The target is a GTP-binding protein from Pseudomonadota.

Target sequence: GLLGVGAESEVHIDGRKTHHDHHDGEDDDHDHDAFDSISIKLPQADEAVLLKALTQLVVQHGILRVKGFAAIPGKPMRMLIQGVGTRFDKHFDRAWRTDEERLTNLVLIGQELDAAALEAQLNAAIAG

Starting binder sequence: MSFKERLMRLIKLYFAAGKGDKDALKEFYKVYKKIENNPEFEEYKKKNPEFGMFVESVKREFQ

Predicted complex (target, then binder):
Amino acid sequence: GLLGVGAESEVHIDGRKTHHDHHDGEDDDHDHDAFDSISIKLPQADEAVLLKALTQLVVQHGILRVKGFAAIPGKPMRMLIQGVGTRFDKHFDRAWRTDEERLTNLVLIGQELDAAALEAQLNAAIAG
Amino acid sequence: MSFKERLMRLIKLYFAAGKGDKDALKEFYKVYKKIENNPEFEEYKKKNPEFGMFVESVKREFQ
Repeated sequence: GLLGVGAESEVHIDGRKTHHDHHDGEDDDHDHDAFDSISIKLPQADEAVLLKALTQLVVQHGILRVKGFAAIPGKPMRMLIQGVGTRFDKHFDRAWRTDEERLTNLVLIGQELDAAALEAQLNAAIAG
Repeated sequence: MSFKERLMRLIKLYFAAGKGDKDALKEFYKVYKKIENNPEFEEYKKKNPEFGMFVESVKREFQ
């Protein structure tokens, strides 16, 4: 089922204004500030391996939220993953479409994120 | 073709789709339409909920 709270927020974070409020606003801390939003693509990975890797990443890098779709080997459906801290909800939402690339696509939200380092860590963890 | 034979084809196509066979969804829908109202098919879906979710997803795509 729908968890009810996450979908609208992730859309907003992805659309933050990043380059137009570059000064002044004394008390204008909503516009953009401390959170980075990065997108990572990964190959298919076993569900348990992927979730363990994400949990470690969240703890080690202070990731606040994870959202996206995972490609699980042997499963014809994509898995919606939604994480807040180390708590993850997951369920299959629909079959992969014929014209769709079967890759895991995740958005990670947190502070001071290093996209290359996070991607490298996740790829190493699922390559096992 | 019997119900059991058609169900076995659907199961084969389900696993083919899981392995990335791009034509499996369309063929699945064609075979599904031949048994969609069969009570034994409903029982199979209840016992195999992940398969049942896949059926619903394919229905939405091809209706």

All structures and binding outcomes described here are computational predictions, and none has been measured.

## Design 1: Gly20→Asp

The binder's Gly20 lies in the loop after helix 1 and grazes target Arg102. If we introduce Gly20→Asp, we see much looser predicted binding. The variant cannot be placed reliably on the target. Aspartate might be expected to suit a nearby arginine, but the loop may depend on glycine's small size or backbone freedom.

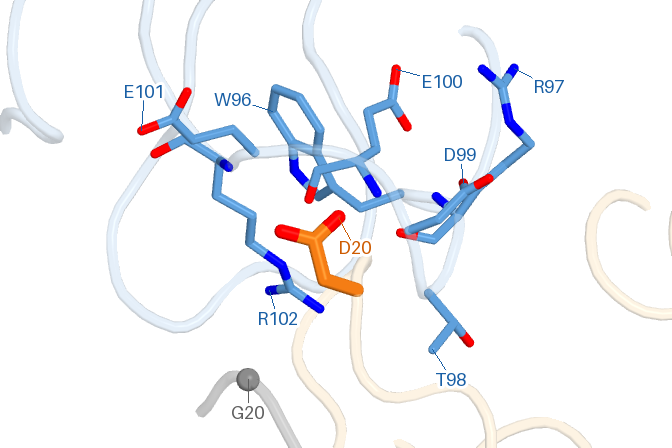
Gly20→Asp overlaid on the incumbent's pose, with the old residue gray, the new one orange and target residues Trp96 through Arg102 blue. Each close-up shows one of several predicted models, with close polar atoms joined by dashes; the text goes by what most predictions agree on, which may be fewer bonds.

## Design 2: Ala17→Asp

Binder Ala17, in helix 1, hydrogen-bonds through its backbone to target Arg102. The predicted outcome of Ala17→Asp for target engagement is a large loss. No dependable complex emerges. A backbone bond needs no charged side chain, and aspartate may unsettle the helix that presents it.

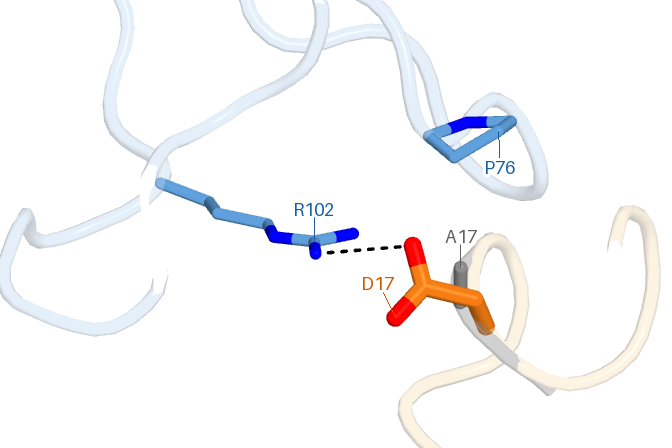
Ala17→Asp beside target Pro76 and Arg102.

## Design 3: Gly18→Lys and Met53→Lys

The backbone of binder Gly18 also bonds to target Arg102, while Met53, in binder helix 4, rests against target Met77 and Phe92. Modeled here is lysine at both positions, and it appears to impair binding severely. The binding mode becomes uncertain. Positive charge near an arginine or against a hydrophobic patch could be responsible.

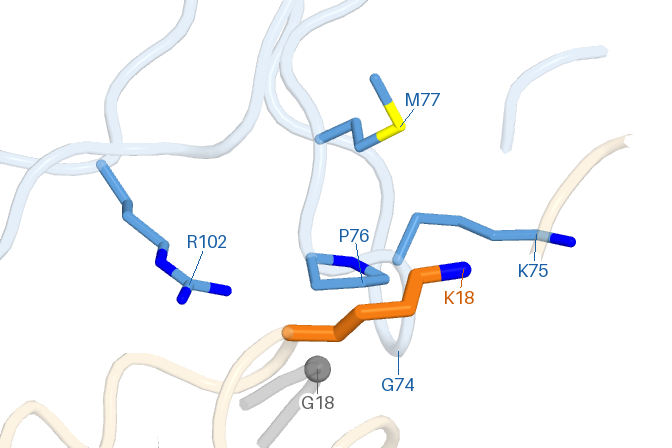
Gly18→Lys overlaid on the incumbent's pose, near target Gly74 through Met77 and Arg102.

## Design 4: Gly20→Trp

Tryptophan replaces the binder loop glycine that brushes target Arg102. The Gly20→Trp variant is predicted to engage the target far less strongly than the incumbent, still the starting binder. It finds no convincing placement. Since an aromatic and an acid fare alike, losing glycine itself may be the problem.

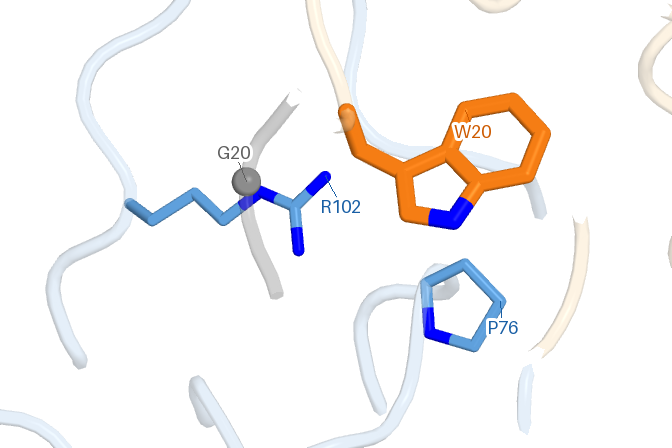
Gly20→Trp overlaid on the incumbent's pose, with target Pro76 and Arg102.

## Design 5: Gly20→Leu and Lys22→Tyr

In the binder's loop, Gly20 skims target Arg102, and Lys22 lies against target Thr98, bonding to it through the backbone. When binding is assessed for the double variant, it is computed to be far weaker than the incumbent's. Its contacts cannot be assigned. Removing Gly20 could be enough to explain this, so the tyrosine's effect remains unknown.

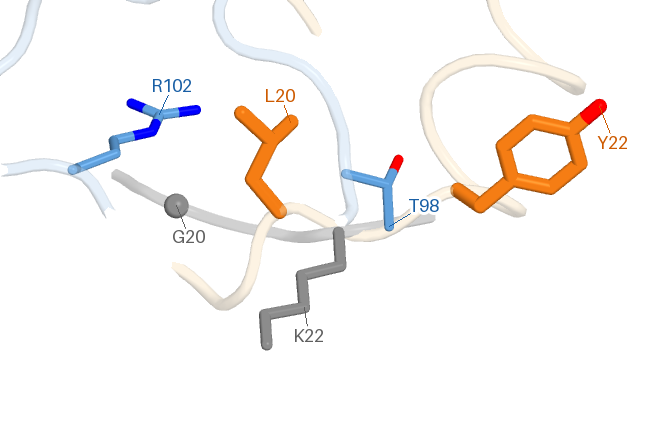
Gly20→Leu and Lys22→Tyr overlaid on the incumbent's pose, with target Thr98 and Arg102.

## Design 6: Lys22→Arg

Binder Lys22, the partner of target Thr98, now changes alone. If we introduce Lys22→Arg, we see steady predicted binding, and the incumbent stays. Arginine keeps the charge but loses the backbone bond and only brushes Thr98, which suggests that this contact contributes little.

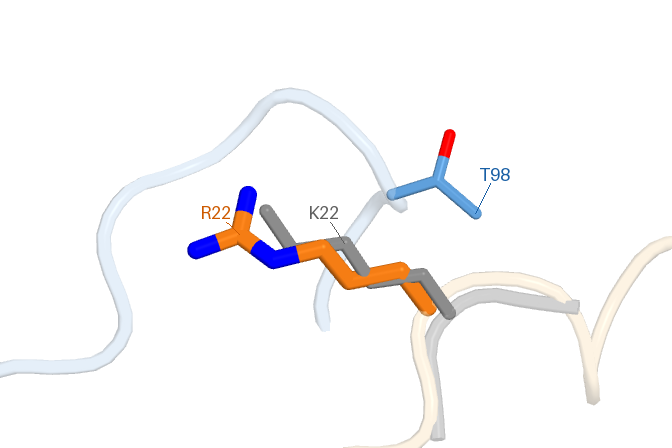
Lys22→Arg beside target Thr98.

## Design 7: Met53→Pro

Binder Met53 covers target Met77 and Phe92. The computed outcome of Met53→Pro for engagement is a loss. Proline retains Met77 but gives up Phe92, although binder Glu61 gains hydrogen bonding to target Thr98. Reduced hydrophobic coverage is a likely cause, and proline may also distort helix 4.

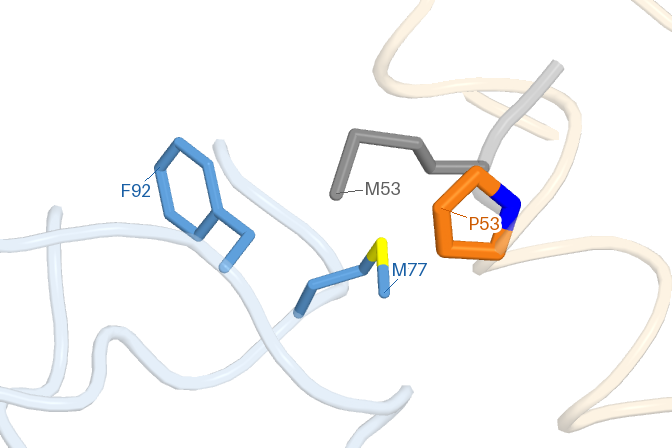
Met53→Pro with target Met77 and Phe92.

## Design 8: Glu50→Lys

Glu50, in binder helix 4, forms a salt bridge with target Lys75 and leans on both that lysine and target Phe92. What is modeled is a charge reversal, and it appears to impair binding greatly. No well-defined complex remains, plausibly because an attraction to Lys75 has become a repulsion.

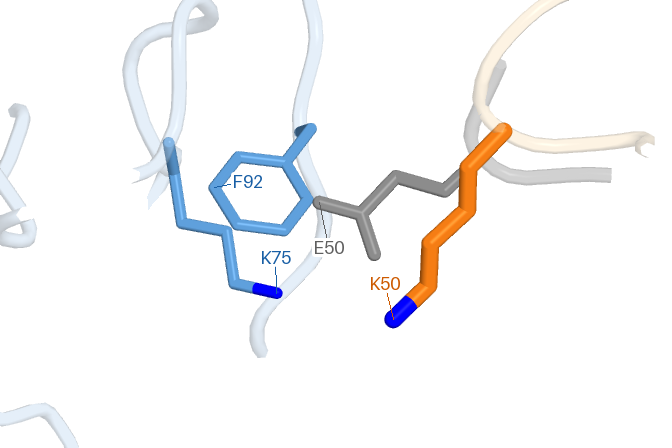
Glu50→Lys with target Lys75 and Phe92.

## Design 9: Glu50→Arg and Ser57→Trp

Binder Glu50 pairs with target Lys75. Further along the same helix, Ser57 fits against target Arg94 and Ala95 and hydrogen-bonds to the latter's backbone. The double variant is expected to engage far less strongly than the incumbent. Its position on the target is unresolved. Charge reversal could suffice, though tryptophan may also crowd the site that serine occupies.

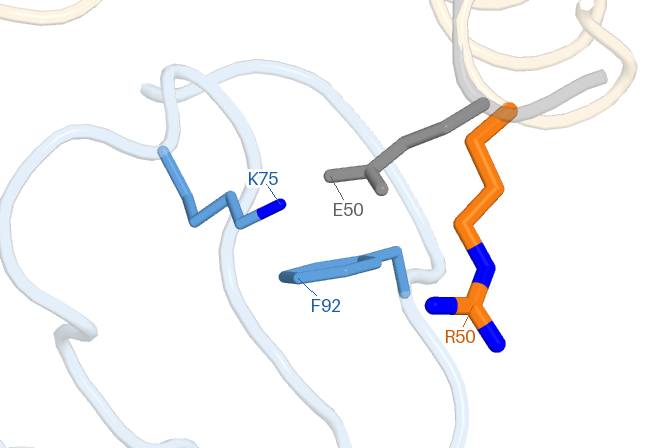
Glu50→Arg overlaid on the incumbent's pose, with target Lys75 and Phe92.

## Design 10: Leu25→Glu

Leu25, in binder helix 2, makes glancing contact with target Ala95 and Trp96. Assessed for binding, the Leu25→Glu variant is predicted to be much weaker than the incumbent. No trustworthy arrangement is found. Such light contacts hardly explain the loss, but the position may be too sheltered to accommodate a charge.

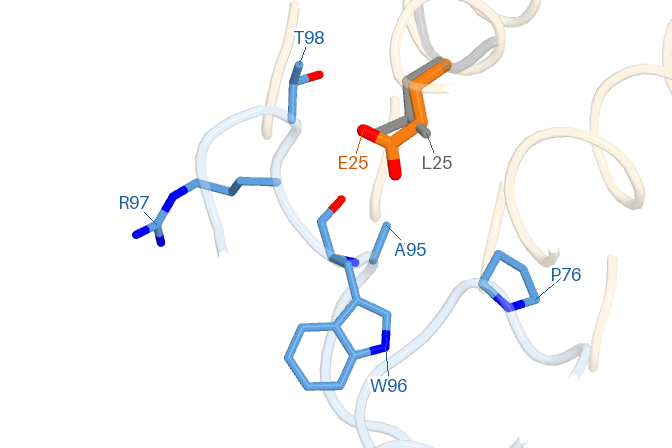
Leu25→Glu overlaid on the incumbent's pose, near target Pro76 and Ala95 through Thr98.

## Design 11: Phe41→Leu

Phe41, in binder helix 3, has no persistent contact with the target. If we introduce Phe41→Leu, we see tighter predicted binding, and this design becomes the incumbent. Leucine makes no lasting contact either, so the interface offers no explanation. Altered packing among the binder's helices is one possibility.

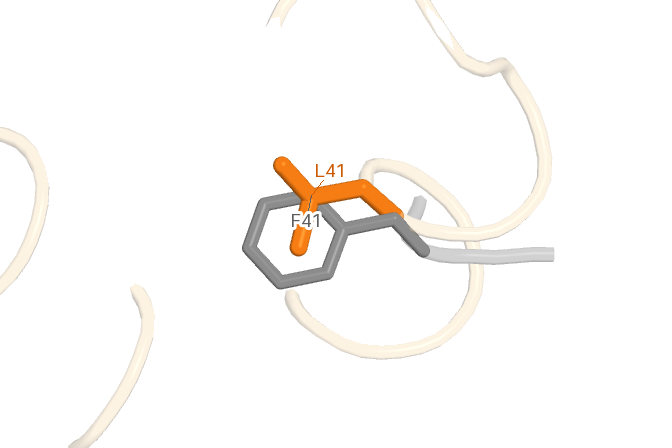
Phe41→Leu, with no target residue close enough to draw.

## Design 12: Met53→Phe

On the new incumbent, an aromatic ring replaces the methionine spanning target Met77 and Phe92. The predicted outcome of Met53→Phe is a loss of engagement. Phenylalanine contacts only Met77, while binder Glu61 gains a salt bridge to target Arg97. As with proline, losing target Phe92 seems to outweigh a polar gain elsewhere.

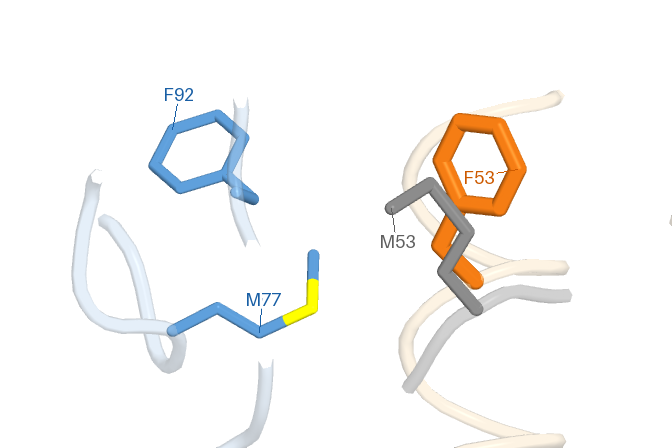
Met53→Phe with target Met77 and Phe92.

## Design 13: Met53→Trp

Binder Met53, against target Met77 and Phe92, gives way to a larger aromatic residue. Modeled in this case is Met53→Trp, and it appears to enhance binding, so the mutation joins Leu41 in the incumbent. Tryptophan reaches both target residues, and binder Glu61 again pairs with target Arg97. Because the phenylalanine variant also has that bridge, the advantage probably comes from the indole covering the whole hydrophobic patch.

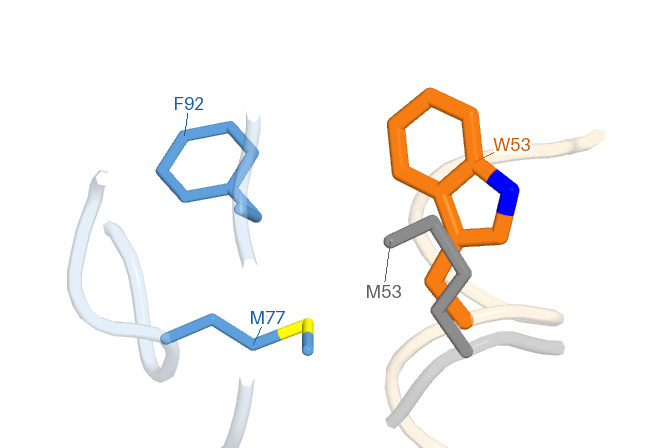
Met53→Trp with target Met77 and Phe92.

## Design 14: Gly18→Lys

Binder Gly18, near the end of helix 1, offers its backbone to target Arg102. The Gly18→Lys variant is computed to engage far less strongly than the incumbent. It has no reliable bound geometry, this time with position 53 unaltered. Crowding, or repulsion from target Lys75 and Arg102, could be the cause.

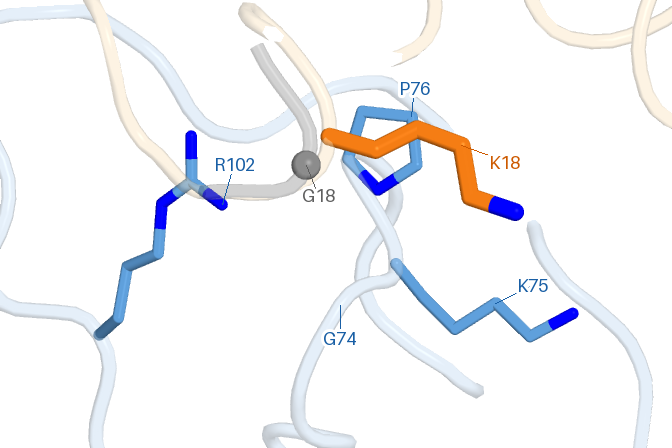
Gly18→Lys overlaid on the incumbent's pose, with target Gly74, Lys75, Pro76 and Arg102.

## Design 15: Val55→Ala and Phe62→Tyr

Neither Val55 nor Phe62, both in binder helix 4, contacts the target consistently. When the double variant is assessed, it is predicted to bind more strongly than the incumbent, and both mutations are carried forward. Ala55 stays out of the interface, Tyr62 grazes target Thr98, and binder Gly18 loses its bond to target Arg102. These changes do not readily explain the gain, and neither mutation can be credited alone.

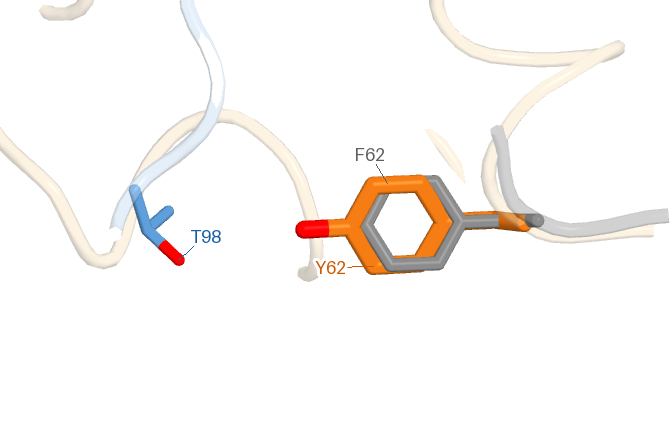
Phe62→Tyr beside target Thr98.

## Design 16: Arg6→Lys

Arg6, in binder helix 1, has no regular partner on the target. If we introduce Arg6→Lys, predicted binding holds about steady, and the incumbent keeps arginine. Lysine likewise finds no partner, so this exchange of like charges probably disturbs little.

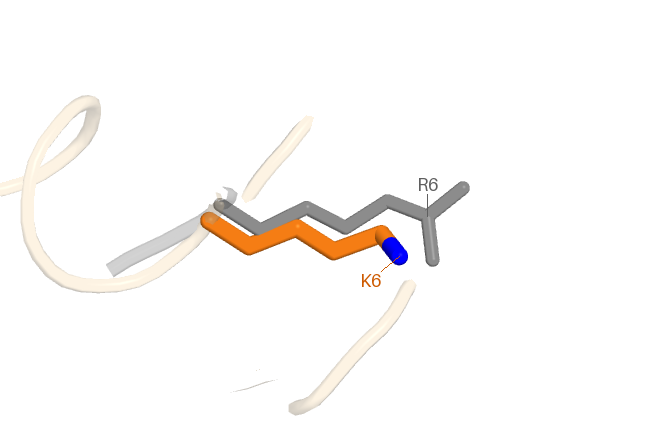
Arg6→Lys, with no target residue near enough to show.

## Design 17: Leu25→Val and Glu50→Gln

Binder Leu25 brushes target Ala95 and Trp96, while binder Glu50 bridges to target Lys75 and rests on target Phe92. The computed outcome of the two mutations is a large loss of engagement. Val25 makes no sustained contact, and Gln50 leaves Phe92 and retains only a hydrogen bond to Lys75. A need for negative charge would fit every substitution at position 50, although the shorter valine may share responsibility.

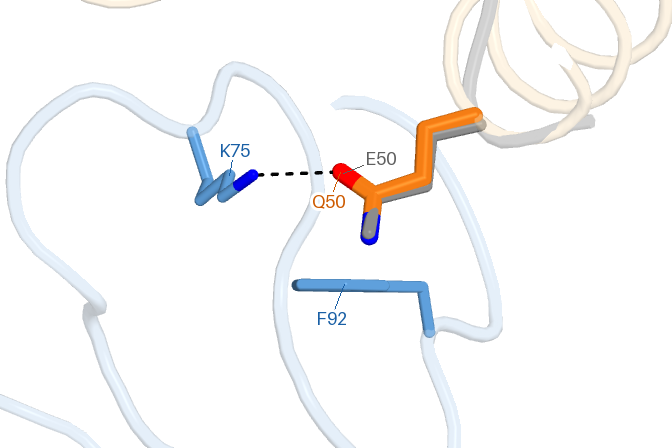
Glu50→Gln with target Lys75 and Phe92.

## Design 18: Leu25→Phe and Tyr62→Ala

Binder Leu25 lightly meets target Ala95 and Trp96, as binder Tyr62 does target Thr98. Modeled together, Leu25→Phe and Tyr62→Ala appear to impair binding. Phe25 settles against Thr98, which Ala62 no longer reaches. Binder Gly18 regains its bond to target Arg102, and binder Ser57 gains contact with target Ala95. The added contacts leave the loss unexplained, and either mutation might disturb the binder's own packing.

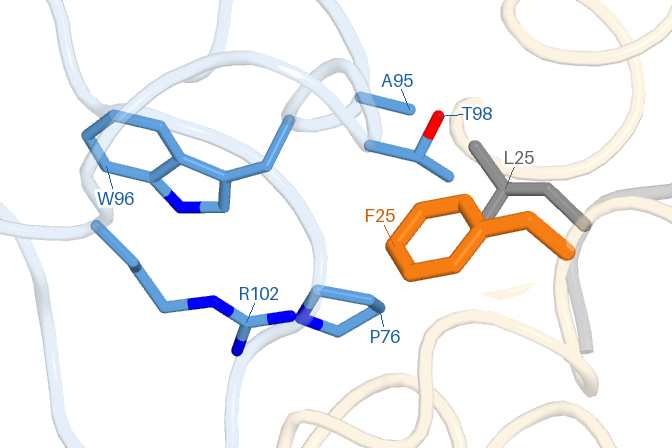
Leu25→Phe among target Pro76, Ala95, Trp96, Thr98 and Arg102.

## Design 19: Gly18→Glu

In the incumbent, Gly18 lies just within reach of target Gly74, Lys75, Pro76 and Arg102. The Gly18→Glu variant is predicted to engage far less strongly than the incumbent. No credible complex forms despite the complementary charge. With both lysine and glutamate disfavored, the constraint is probably space or backbone shape.

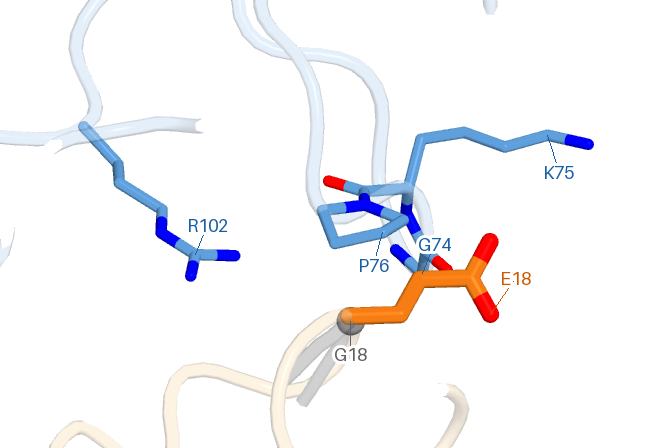
Gly18→Glu overlaid on the incumbent's pose, with target Gly74, Lys75, Pro76 and Arg102.

## The final design

Design 15 is the best overall. It carries Phe41→Leu, Met53→Trp, Val55→Ala and Phe62→Tyr, and is predicted to bind far better than the starting binder, through a confidently modeled interface.

Final binder sequence: MSFKERLMRLIKLYFAAGKGDKDALKEFYKVYKKIENNPELEEYKKKNPEFGWFAESVKREYQ

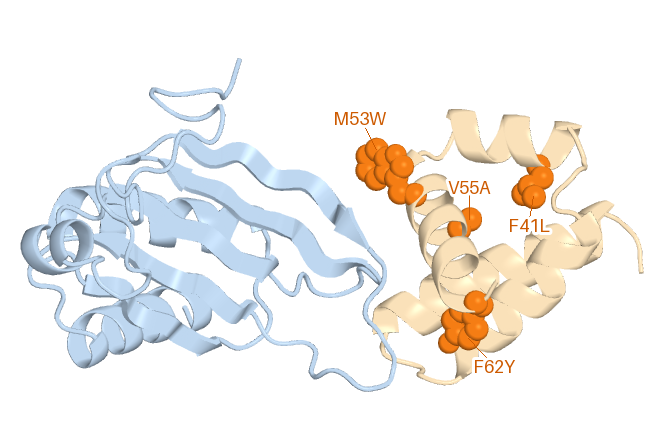
The final complex, with the target pale blue, the binder pale orange and the side chains that differ from the start as orange spheres.

The predictions favor a binder that covers the target's hydrophobic surface and flanks it with polar contacts. Binder position 53 needs a nonpolar side chain that reaches both target Met77 and Phe92, and tryptophan serves best among those tried. Binder Phe54 lies against target Pro76, Met77 and Ala95, and binder Tyr14 against Pro76, although neither is tested by mutation.

Around this patch, the clearest preference is for an acid at binder position 50, opposite target Lys75. The modeled interface also uses the small hydroxyl side chain of binder Ser57 at the backbone of target Ala95, the backbone of binder Ala17 at target Arg102, and a salt bridge from binder Glu61 to target Arg97.

Within the binder, the predictions favor keeping glycine at 18 and 20 and leucine at 25, along with Leu41 and the Ala55 and Tyr62 pair, even though these touch the target lightly or not at all. They disfavor positive charge at 50, side chains at 53 that abandon target Phe92, and acids at 17, 18 or 20, however inviting the nearby target Arg102 may look.